# Antibody Fv variants against a bacterial UPF0033 domain-containing protein

The target is a bacterial UPF0033 domain-containing protein.

Target sequence (residues cited without a prefix): MLETADSEVDARGLRCPMPLLKAKRALNALAPGQALAVLATDSGSVRDFAVFCEQSGHELLFSDERDGVYRYLLRKV

Starting Fv (heavy chain H:, light chain L:, each numbered sequentially): VH: QVQLQQSGPRLVRPSQTLSLTCAISGDSVSASGVAWSWIRQSPSRGLEWLGRTYFYRKLRNDYAVSVKSRITVNPDTSRNQFTLQLNSVTPEDTALYYCARINNSDTDFYIDYWGQGTLVTVSS VL: QSALTQPASVSGSPGQSITISCTGTSSNIGDDGFVSWYQQHPDKAPKVLLYDVSKRPSGVSSRFSGSKSGNTASLTISGLQAEDQADYHCSSDTTGDEWVFGGGTKLTVL

Predicted complex (target, then binder):
Amino acid sequence: MLETADSEVDARGLRCPMPLLKAKRALNALAPGQALAVLATDSGSVRDFAVFCEQSGHELLFSDERDGVYRYLLRKV
Amino acid sequence: QVQLQQSGPRLVRPSQTLSLTCAISGDSVSASGVAWSWIRQSPSRGLEWLGRTYFYRKLRNDYAVSVKSRITVNPDTSRNQFTLQLNSVTPEDTALYYCARINNSDTDFYIDYWGQGTLVTVSS
Amino acid sequence: QSALTQPASVSGSPGQSITISCTGTSSNIGDDGFVSWYQQHPDKAPKVLLYDVSKRPSGVSSRFSGSKSGNTASLTISGLQAEDQADYHCSSDTTGDEWVFGGGTKLTVL
Repeated sequence: MLETADSEVDARGLRCPMPLLKAKRALNALAPGQALAVLATDSGSVRDFAVFCEQSGHELLFSDERDGVYRYLLRKV
Repeated sequence: QVQLQQSGPRLVRPSQTLSLTCAISGDSVSASGVAWSWIRQSPSRGLEWLGRTYFYRKLRNDYAVSVKSRITVNPDTSRNQFTLQLNSVTPEDTALYYCARINNSDTDFYIDYWGQGTLVTVSS
Repeated sequence: QSALTQPASVSGSPGQSITISCTGTSSNIGDDGFVSWYQQHPDKAPKVLLYDVSKRPSGVSSRFSGSKSGNTASLTISGLQAEDQADYHCSSDTTGDEWVFGGGTKLTVL
């Protein structure tokens, strides 16, 4: 399990779909096997990242929420 | 092929509401992965994004800070169109108004279709 | 947030390459901005040339290329042609709520 991200997107304060769009752009810059960390505050991002990873085949390694901040760790496949 | 056809008055008096309509063919106003936007252009300010409406799980609207208190953009799914209402207009709102589609799919984020433009003059 | 600055005009001769700059700040054009470029001929609506700095939509000539360095995005037109005479607008959307445009650049082809 990757514990450290190779890149990070801070999308706190942004409304959907902006967190997902920024994450997709960051993933395009990564090589397969690298990981992206994402921070968001829009609760709609939970489903966005779940659906995106399911449809794209990228791995959603970590997804949680604390105090209104949603954290995601994605691995590029 | 997507086409955007604008309609609405070309002369509006100060303090009135500017209303424009954009009819869509070749796509649906409720389609996912796109947003429907209004943009205006004037010699003094150039291009100015005003706002957009789109379906992202539910109906959403984003409005430019400069007009947020006066603007409404609404879709009409039964007529496959969307509208601009800009309240309390002044001569500074005189501009060429465009409706537009924003491609918002995957990593694509740009305006891919524009209406023909409607020159609106705000004058007594 | 800050305005995007473009030169008011540039000129070139057929066959030359020219570059149009678009300068903003780290909060709009920096690493986070979605930068796009639009061409507008007289009395016509703009049309997209590039998005996400350097990507070309289908149907756009490879003579148009884009880049970004720091807070400045650039549009390069190689093999300049008479039909390239038009206005060019850069734009950036960094927050999803605030789409900003540059003031536009008039390109004259000699």

Every structure and binding outcome here comes from prediction, and nothing has been measured.

## 1. Mutant at H:109

Changing F to Y at position H:109, in CDR-H3, improves the modelled interface, and this mutant becomes the current lead. The starting Fv cannot be placed reliably on the target, whereas the mutant docks with H:Y109 against L21. Tyrosine keeps the ring and adds a hydroxyl, but no hydrogen bond to the target appears that would explain the gain.

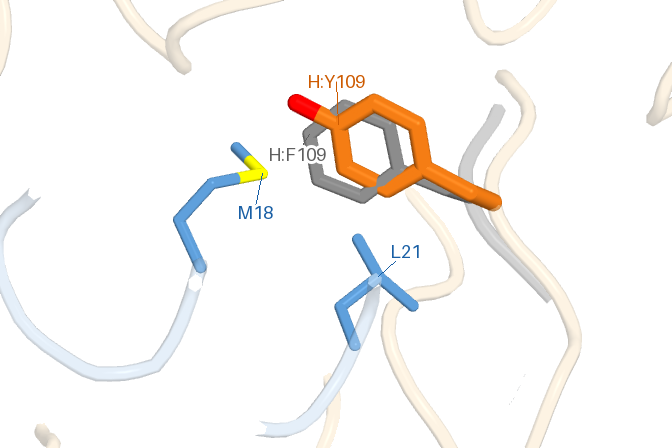
F to Y at H:109 beside M18 and L21, with the old side chain gray, the new one orange and target residues blue. Dashes in these pictures mark polar contacts in a single prediction; only those that persist from model to model count as bonds in the text.

## 2. Mutant at H:56, H:57 and H:109

With Y to H at position H:56, R to Y at H:57 and Y to N at H:109, the design ranks lower than the current lead. H:H56 keeps C16 and the hydrogen bond to D48 but loses P17, and H:N109 only grazes M18 and L21. H:Y57 replaces a like-charge approach to R47 with packing, and H:R60 gains a salt bridge to D42. The lost aromatic packing probably outweighs these gains.

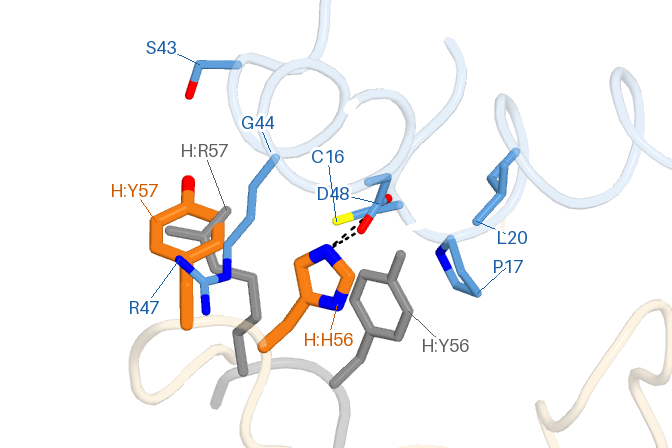
Y to H at H:56 and R to Y at H:57, near C16, P17, R47 and D48.

## 3. Mutant at H:104, L:33 and L:34

Together, N to Q at position H:104, G to A at L:33 and F to Y at L:34 are predicted to be harmless but bring no clear gain, so they are not kept. H:104 still skims P17 and L21, and the L:33 backbone still bonds to R25. L:Y34 lies against M18, K22 and R25 and hydrogen-bonds to the backbone of L21 and K22, suggesting that either ring suits this helix.

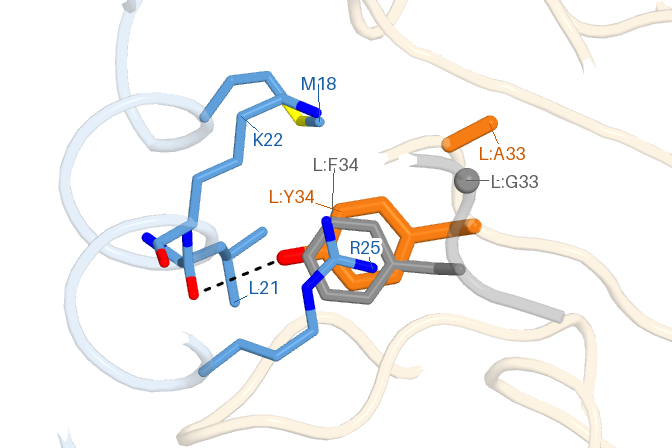
F to Y at L:34 and G to A at L:33, with M18, L21, K22 and R25.

## 4. Mutant at L:34

The edit F to V at position L:34 is expected to reduce affinity sharply. In the current lead, this CDR-L1 ring spans M18, L21, K22 and R25, and with valine no dependable binding mode emerges. A short, branched side chain probably cannot cover the surface formed by methionine, leucine and the aliphatic stems of the basic residues.

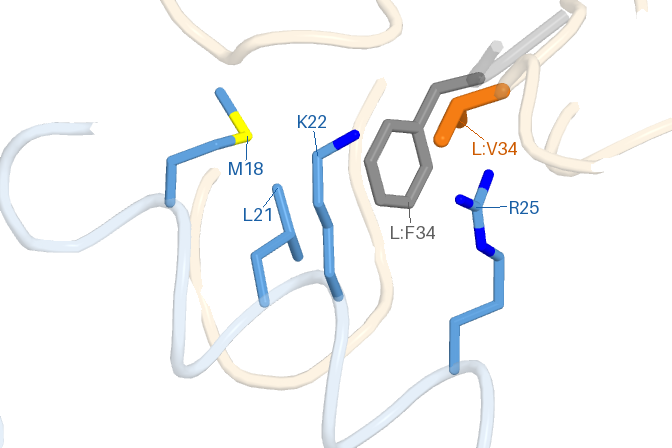
F to V at L:34, overlaid on the earlier pose beside M18, L21, K22 and R25.

## 5. Mutant at H:54, H:107 and H:109

This mutant combines Y to F at position H:54, T to V at H:107 and Y to D at H:109, and ranks far lower. The original residues rest on P17, K24 and L21 respectively, while the mutant's placement is uncertain. A carboxylate beside hydrophobic L21 is a plausible cause, although the milder edits may contribute.

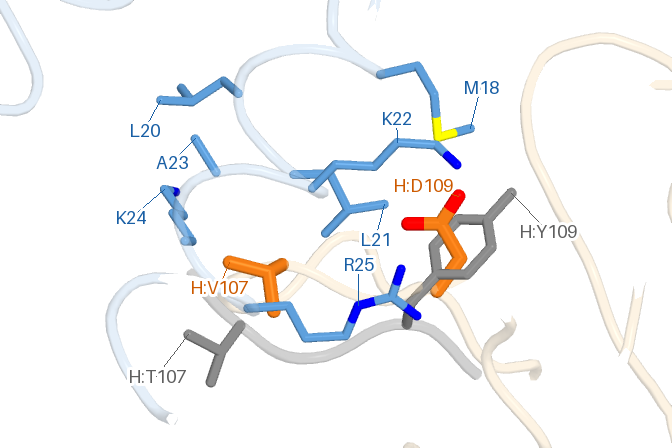
T to V at H:107 and Y to D at H:109, superposed on the earlier pose near M18, L21 and K24.

## 6. Mutant at H:60 and L:97

The pair R to L at position H:60 and D to N at L:97 is predicted to be helpful, and both edits enter the current lead. H:R60 sits close to the like-charged R15, whereas leucine just brushes R15 and C16. In CDR-L3, L:D97 has no consistent partner, but asparagine hydrogen-bonds to the backbone of G13 and R15 and packs against L14 and R15.

Elsewhere, H:Y109 reaches M18 and L:D93 forms a salt bridge with K22, while L:T95 leaves L14. An amide can donate hydrogen bonds that a carboxylate cannot, which may suit this target loop, but relief of repulsion could matter too.

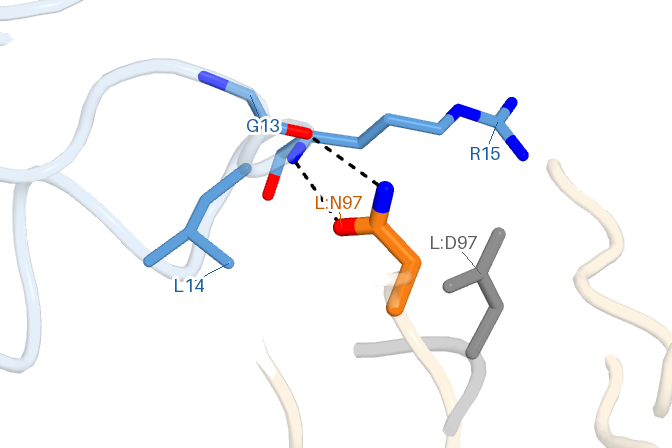
D to N at L:97 beside G13, L14 and R15, with the old binder laid onto the new pose.

## 7. Mutant at H:57 and L:52

After R to H at position H:57 and D to Y at L:52, the modelled interface deteriorates severely. In the current lead, H:R57 forms a salt bridge with D48 despite lying against R47, and L:D52 forms one with R25. The mutant has no trustworthy docking, possibly because it gives up this charge pairing, though the two edits cannot be separated.

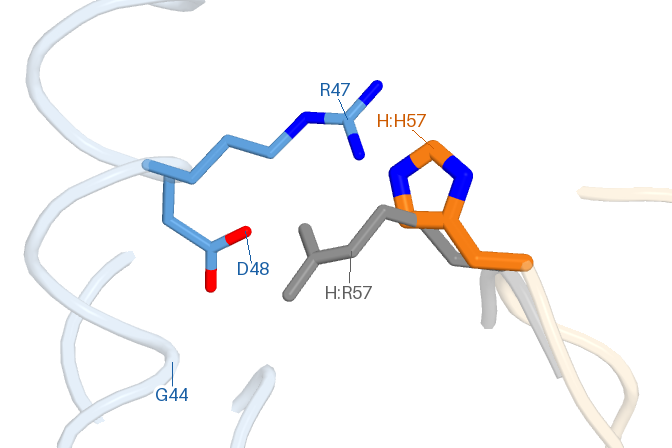
R to H at H:57, overlaid on the earlier pose with G44, R47 and D48.

## 8. Mutant at H:109

Reverting Y to F at position H:109 is predicted to be very harmful. Tyrosine covers M18 and L21, and with phenylalanine the complex is again poorly defined. This agrees with mutant 1 and points to the hydroxyl, although the contacts do not show why it matters.

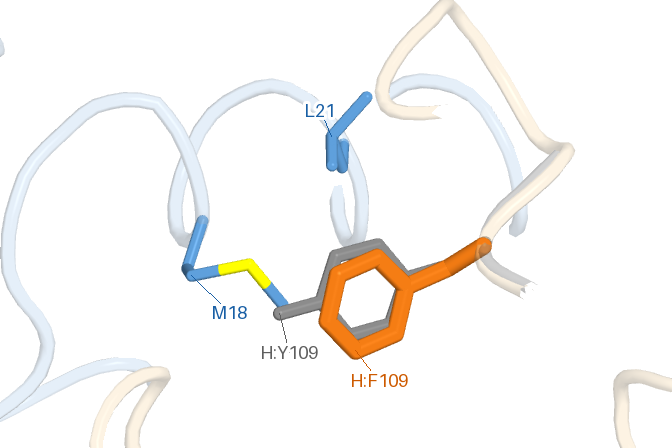
Y to F at H:109, placed on the earlier pose next to M18 and L21.

## 9. Mutant at H:107

The edit T to Y at position H:107 ranks lower than the current lead. Tyrosine keeps threonine's packing against K24 and R25 and extends to N28. Although the light chain gains some contacts, H:Y109 loses M18, the salt bridge from L:D93 to K22 breaks, and L:N97 no longer bonds to G13. The larger ring may shift the Fv away from more useful interactions.

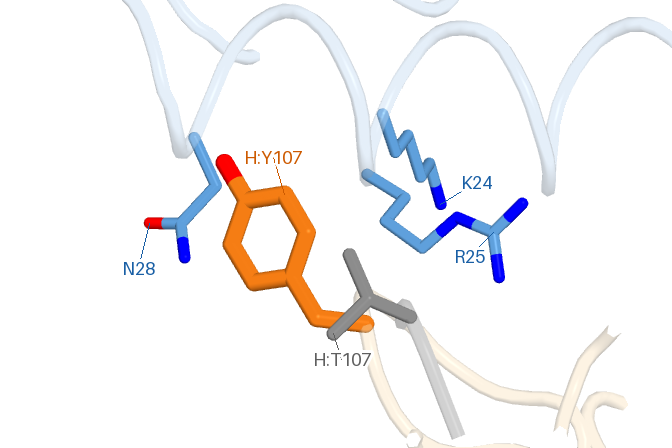
T to Y at H:107, with K24, R25 and N28.

## 10. Mutant at H:105 and L:97

Combining S to Y at position H:105 with N to Y at L:97 is expected to reduce affinity greatly. H:S105 lightly touches L21, while its replacement finds no stable partner. L:Y97 still packs against R15 but gives up L14 and the backbone hydrogen bonds. H:Y54 and H:Y56 also leave P17, and H:R57 loses its salt bridge to D48, suggesting that the added bulk disturbs the wider fit.

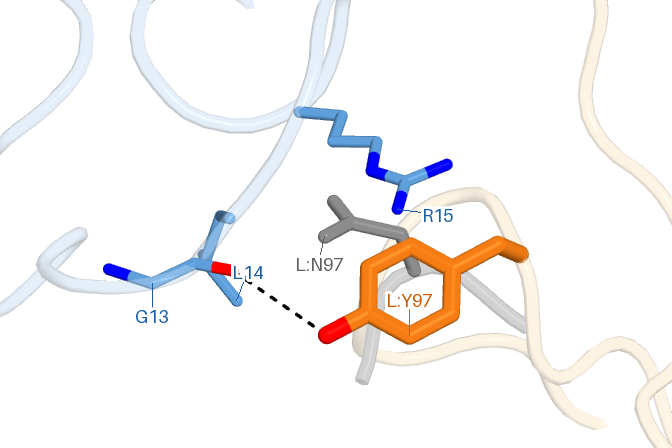
N to Y at L:97, beside G13, L14 and R15.

## 11. Mutant at H:104, H:106 and L:34

Here the edits are N to L at position H:104, D to Y at H:106 and F to R at L:34, and the mutant ranks far lower. No reliable complex is predicted. The original heavy-chain residues make only glancing contact, so suspicion falls on L:34, where a positive charge would replace a ring beside K22 and R25. That edit is not tested alone.

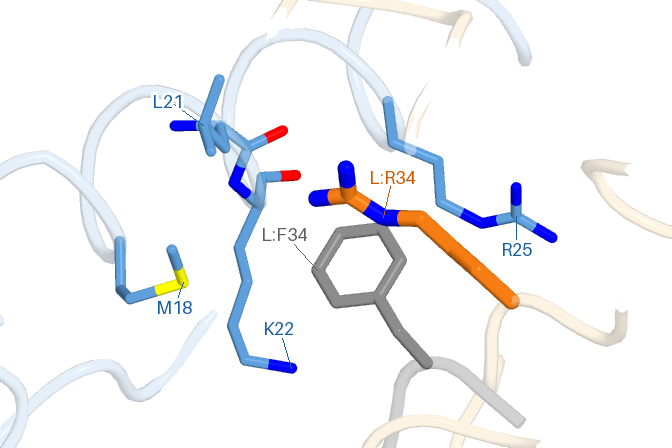
F to R at L:34, with M18, L21, K22 and R25.

## 12. Mutant at H:56

With Y to Q at position H:56, the modelled interface deteriorates drastically. This CDR-H2 tyrosine lies against C16, P17 and D48 and hydrogen-bonds to D48, and without it the Fv has no well-defined placement. Glutamine can also form hydrogen bonds, so the ring's shape and reach are probably what is missing.

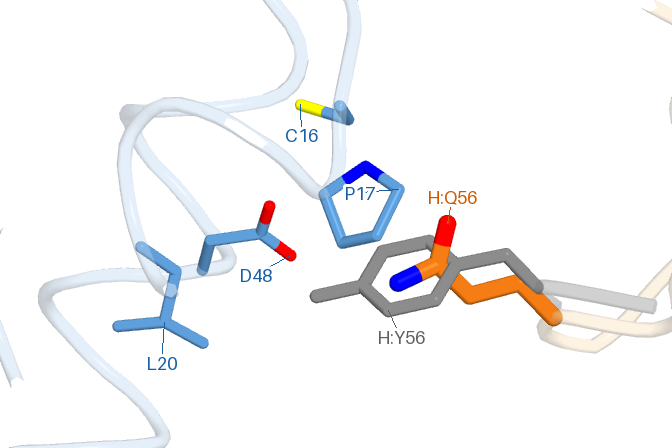
Y to Q at H:56, superposed on the earlier pose near C16, P17, L20 and D48.

## 13. Mutant at H:54, L:34 and L:97

The set Y to M at position H:54, F to Q at L:34 and N to L at L:97 is predicted to be harmful. H:M54 retains P17 but loses the hydrogen bond to the C16 backbone, which H:R52 now supplies. L:Q34 keeps only R25, and L:L97 keeps only packing against R15. Reduced coverage of the helix and lost bonds to the loop may both contribute.

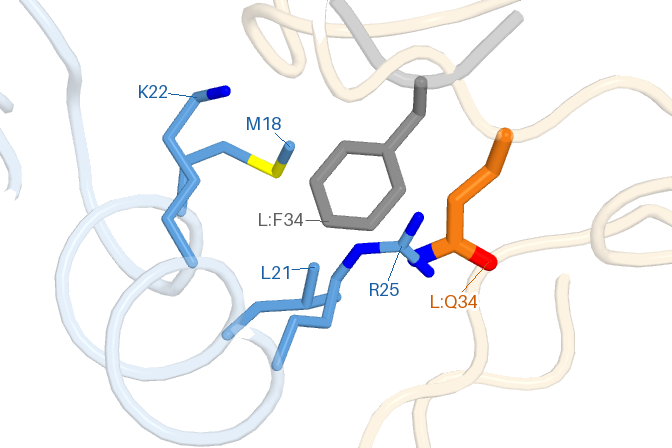
F to Q at L:34, beside M18, L21, K22 and R25.

## 14. Mutant at H:35, H:60 and L:31

Combining A to M at position H:35, L to R at H:60 and D to S at L:31 is expected to enhance affinity greatly, and all three edits pass into the current lead. In CDR-H1, H:A35 makes no lasting contact, whereas methionine reaches P17. The restored H:R60 grazes C16 and D42 in place of leucine's R15 and C16. L:S31 still brushes K22 but drops a faint contact with D10.

Better hydrophobic enclosure of P17 is a reasonable explanation, and removing an acid near D10 may help, but no single edit can take the credit.

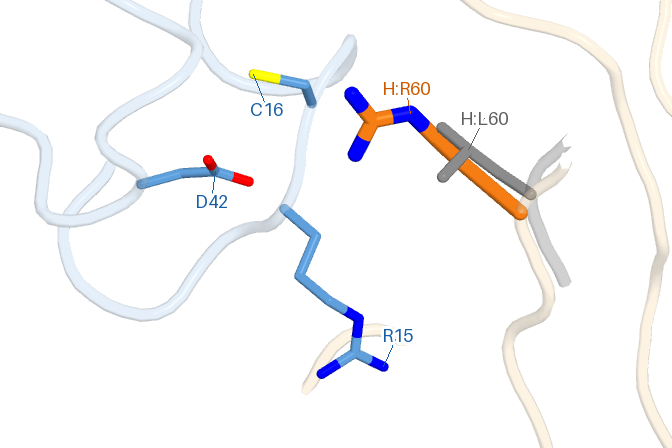
L to R at H:60, with R15, C16 and D42.

## 15. Mutant at H:56 and H:60

The mutant carrying Y to N at position H:56 and R to L at H:60 ranks lower. H:N56 only skims C16, P17 and D48 and lacks the hydrogen bond to D48, while H:60 remains peripheral. New interactions from H:N61 to R15 and L:D32 to R25 do not appear to compensate. In light of mutant 12, losing the tyrosine is the likelier cause.

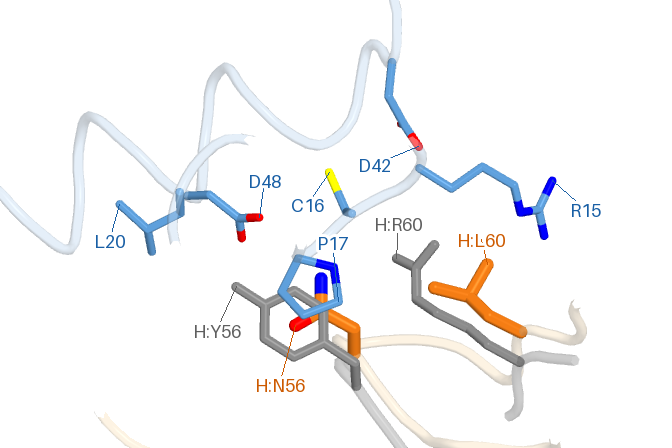
Y to N at H:56 and R to L at H:60, near R15, C16, P17, D42 and D48.

## 16. Mutant at H:60, H:109 and L:31

Introducing R to Y at position H:60, Y to G at H:109 and S to G at L:31 is predicted to be strongly harmful. H:Y60 gains packing against R15, but neither glycine holds a target contact. H:N104 now leans on L21, yet it probably cannot replace the tyrosine ring over M18 and L21.

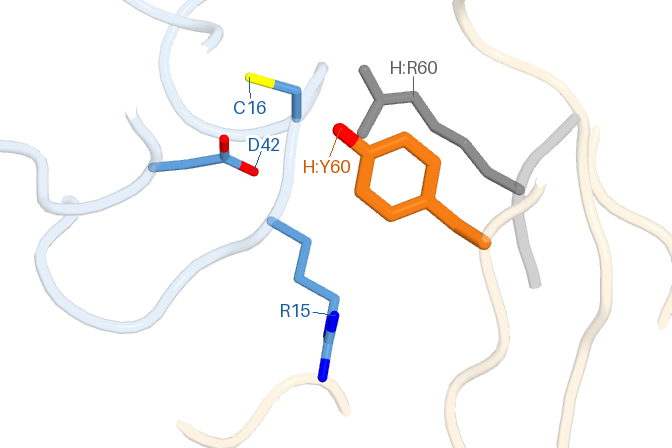
R to Y at H:60, beside R15, C16 and D42.

## 17. Mutant at L:34, L:52 and L:97

With F to D at position L:34, D to Q at L:52 and N to W at L:97, the design ranks far lower. L:D34 trades broad packing for a salt bridge to R25, while L:Q52 loses its own bridge and merely rests against that arginine. L:W97 covers L14, R15 and M18 without bonding to the backbone. H:Y54 also loses P17 and H:Y109 loses L21, so the new contacts seem a poor exchange.

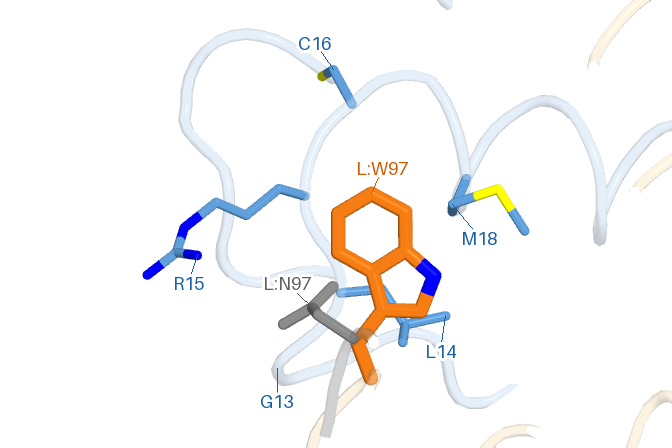
N to W at L:97, with G13, L14, R15 and M18.

## Overall best design

Mutant 14 is the best design, ranking far higher than the start and with a confidently predicted interface. It carries A to M at H:35, F to Y at H:109, D to S at L:31 and D to N at L:97, while H:60 ends as the original arginine.

Final Fv: VH: QVQLQQSGPRLVRPSQTLSLTCAISGDSVSASGVMWSWIRQSPSRGLEWLGRTYFYRKLRNDYAVSVKSRITVNPDTSRNQFTLQLNSVTPEDTALYYCARINNSDTDYYIDYWGQGTLVTVSS VL: QSALTQPASVSGSPGQSITISCTGTSSNIGSDGFVSWYQQHPDKAPKVLLYDVSKRPSGVSSRFSGSKSGNTASLTISGLQAEDQADYHCSSDTTGNEWVFGGGTKLTVL

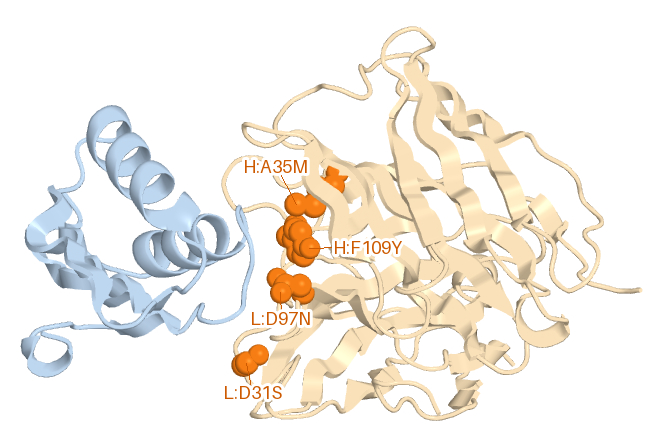
The final complex, with the target pale blue, the binder pale orange and side chains that differ from the start as orange spheres.

## What this target wants from a binder

The predictions favor aromatic rings over the surface formed by C16, P17, M18 and L21. Single edits support tyrosine at H:56, tyrosine rather than phenylalanine at H:109, and phenylalanine at L:34, where a combined mutant suggests tyrosine also fits. H:Y54 and H:M35 add packing around P17, although neither is tested alone.

Around this patch, the favored design matches charges: H:R57 with D48, H:D62 with R15, L:D52 with R25 and L:D93 with K22. It also places a small amide at L:97 to bond with the backbone of G13 and R15.

The predictions argue against smaller or charged replacements at H:56, H:109 and L:34, and against enlarging H:T107 to tyrosine. Less directly, they disfavor leucine or bulky rings at L:97 and removal of the charges at H:57 and L:52. A new contact is a poor guide to predicted affinity when it comes at the cost of existing packing or hydrogen bonds.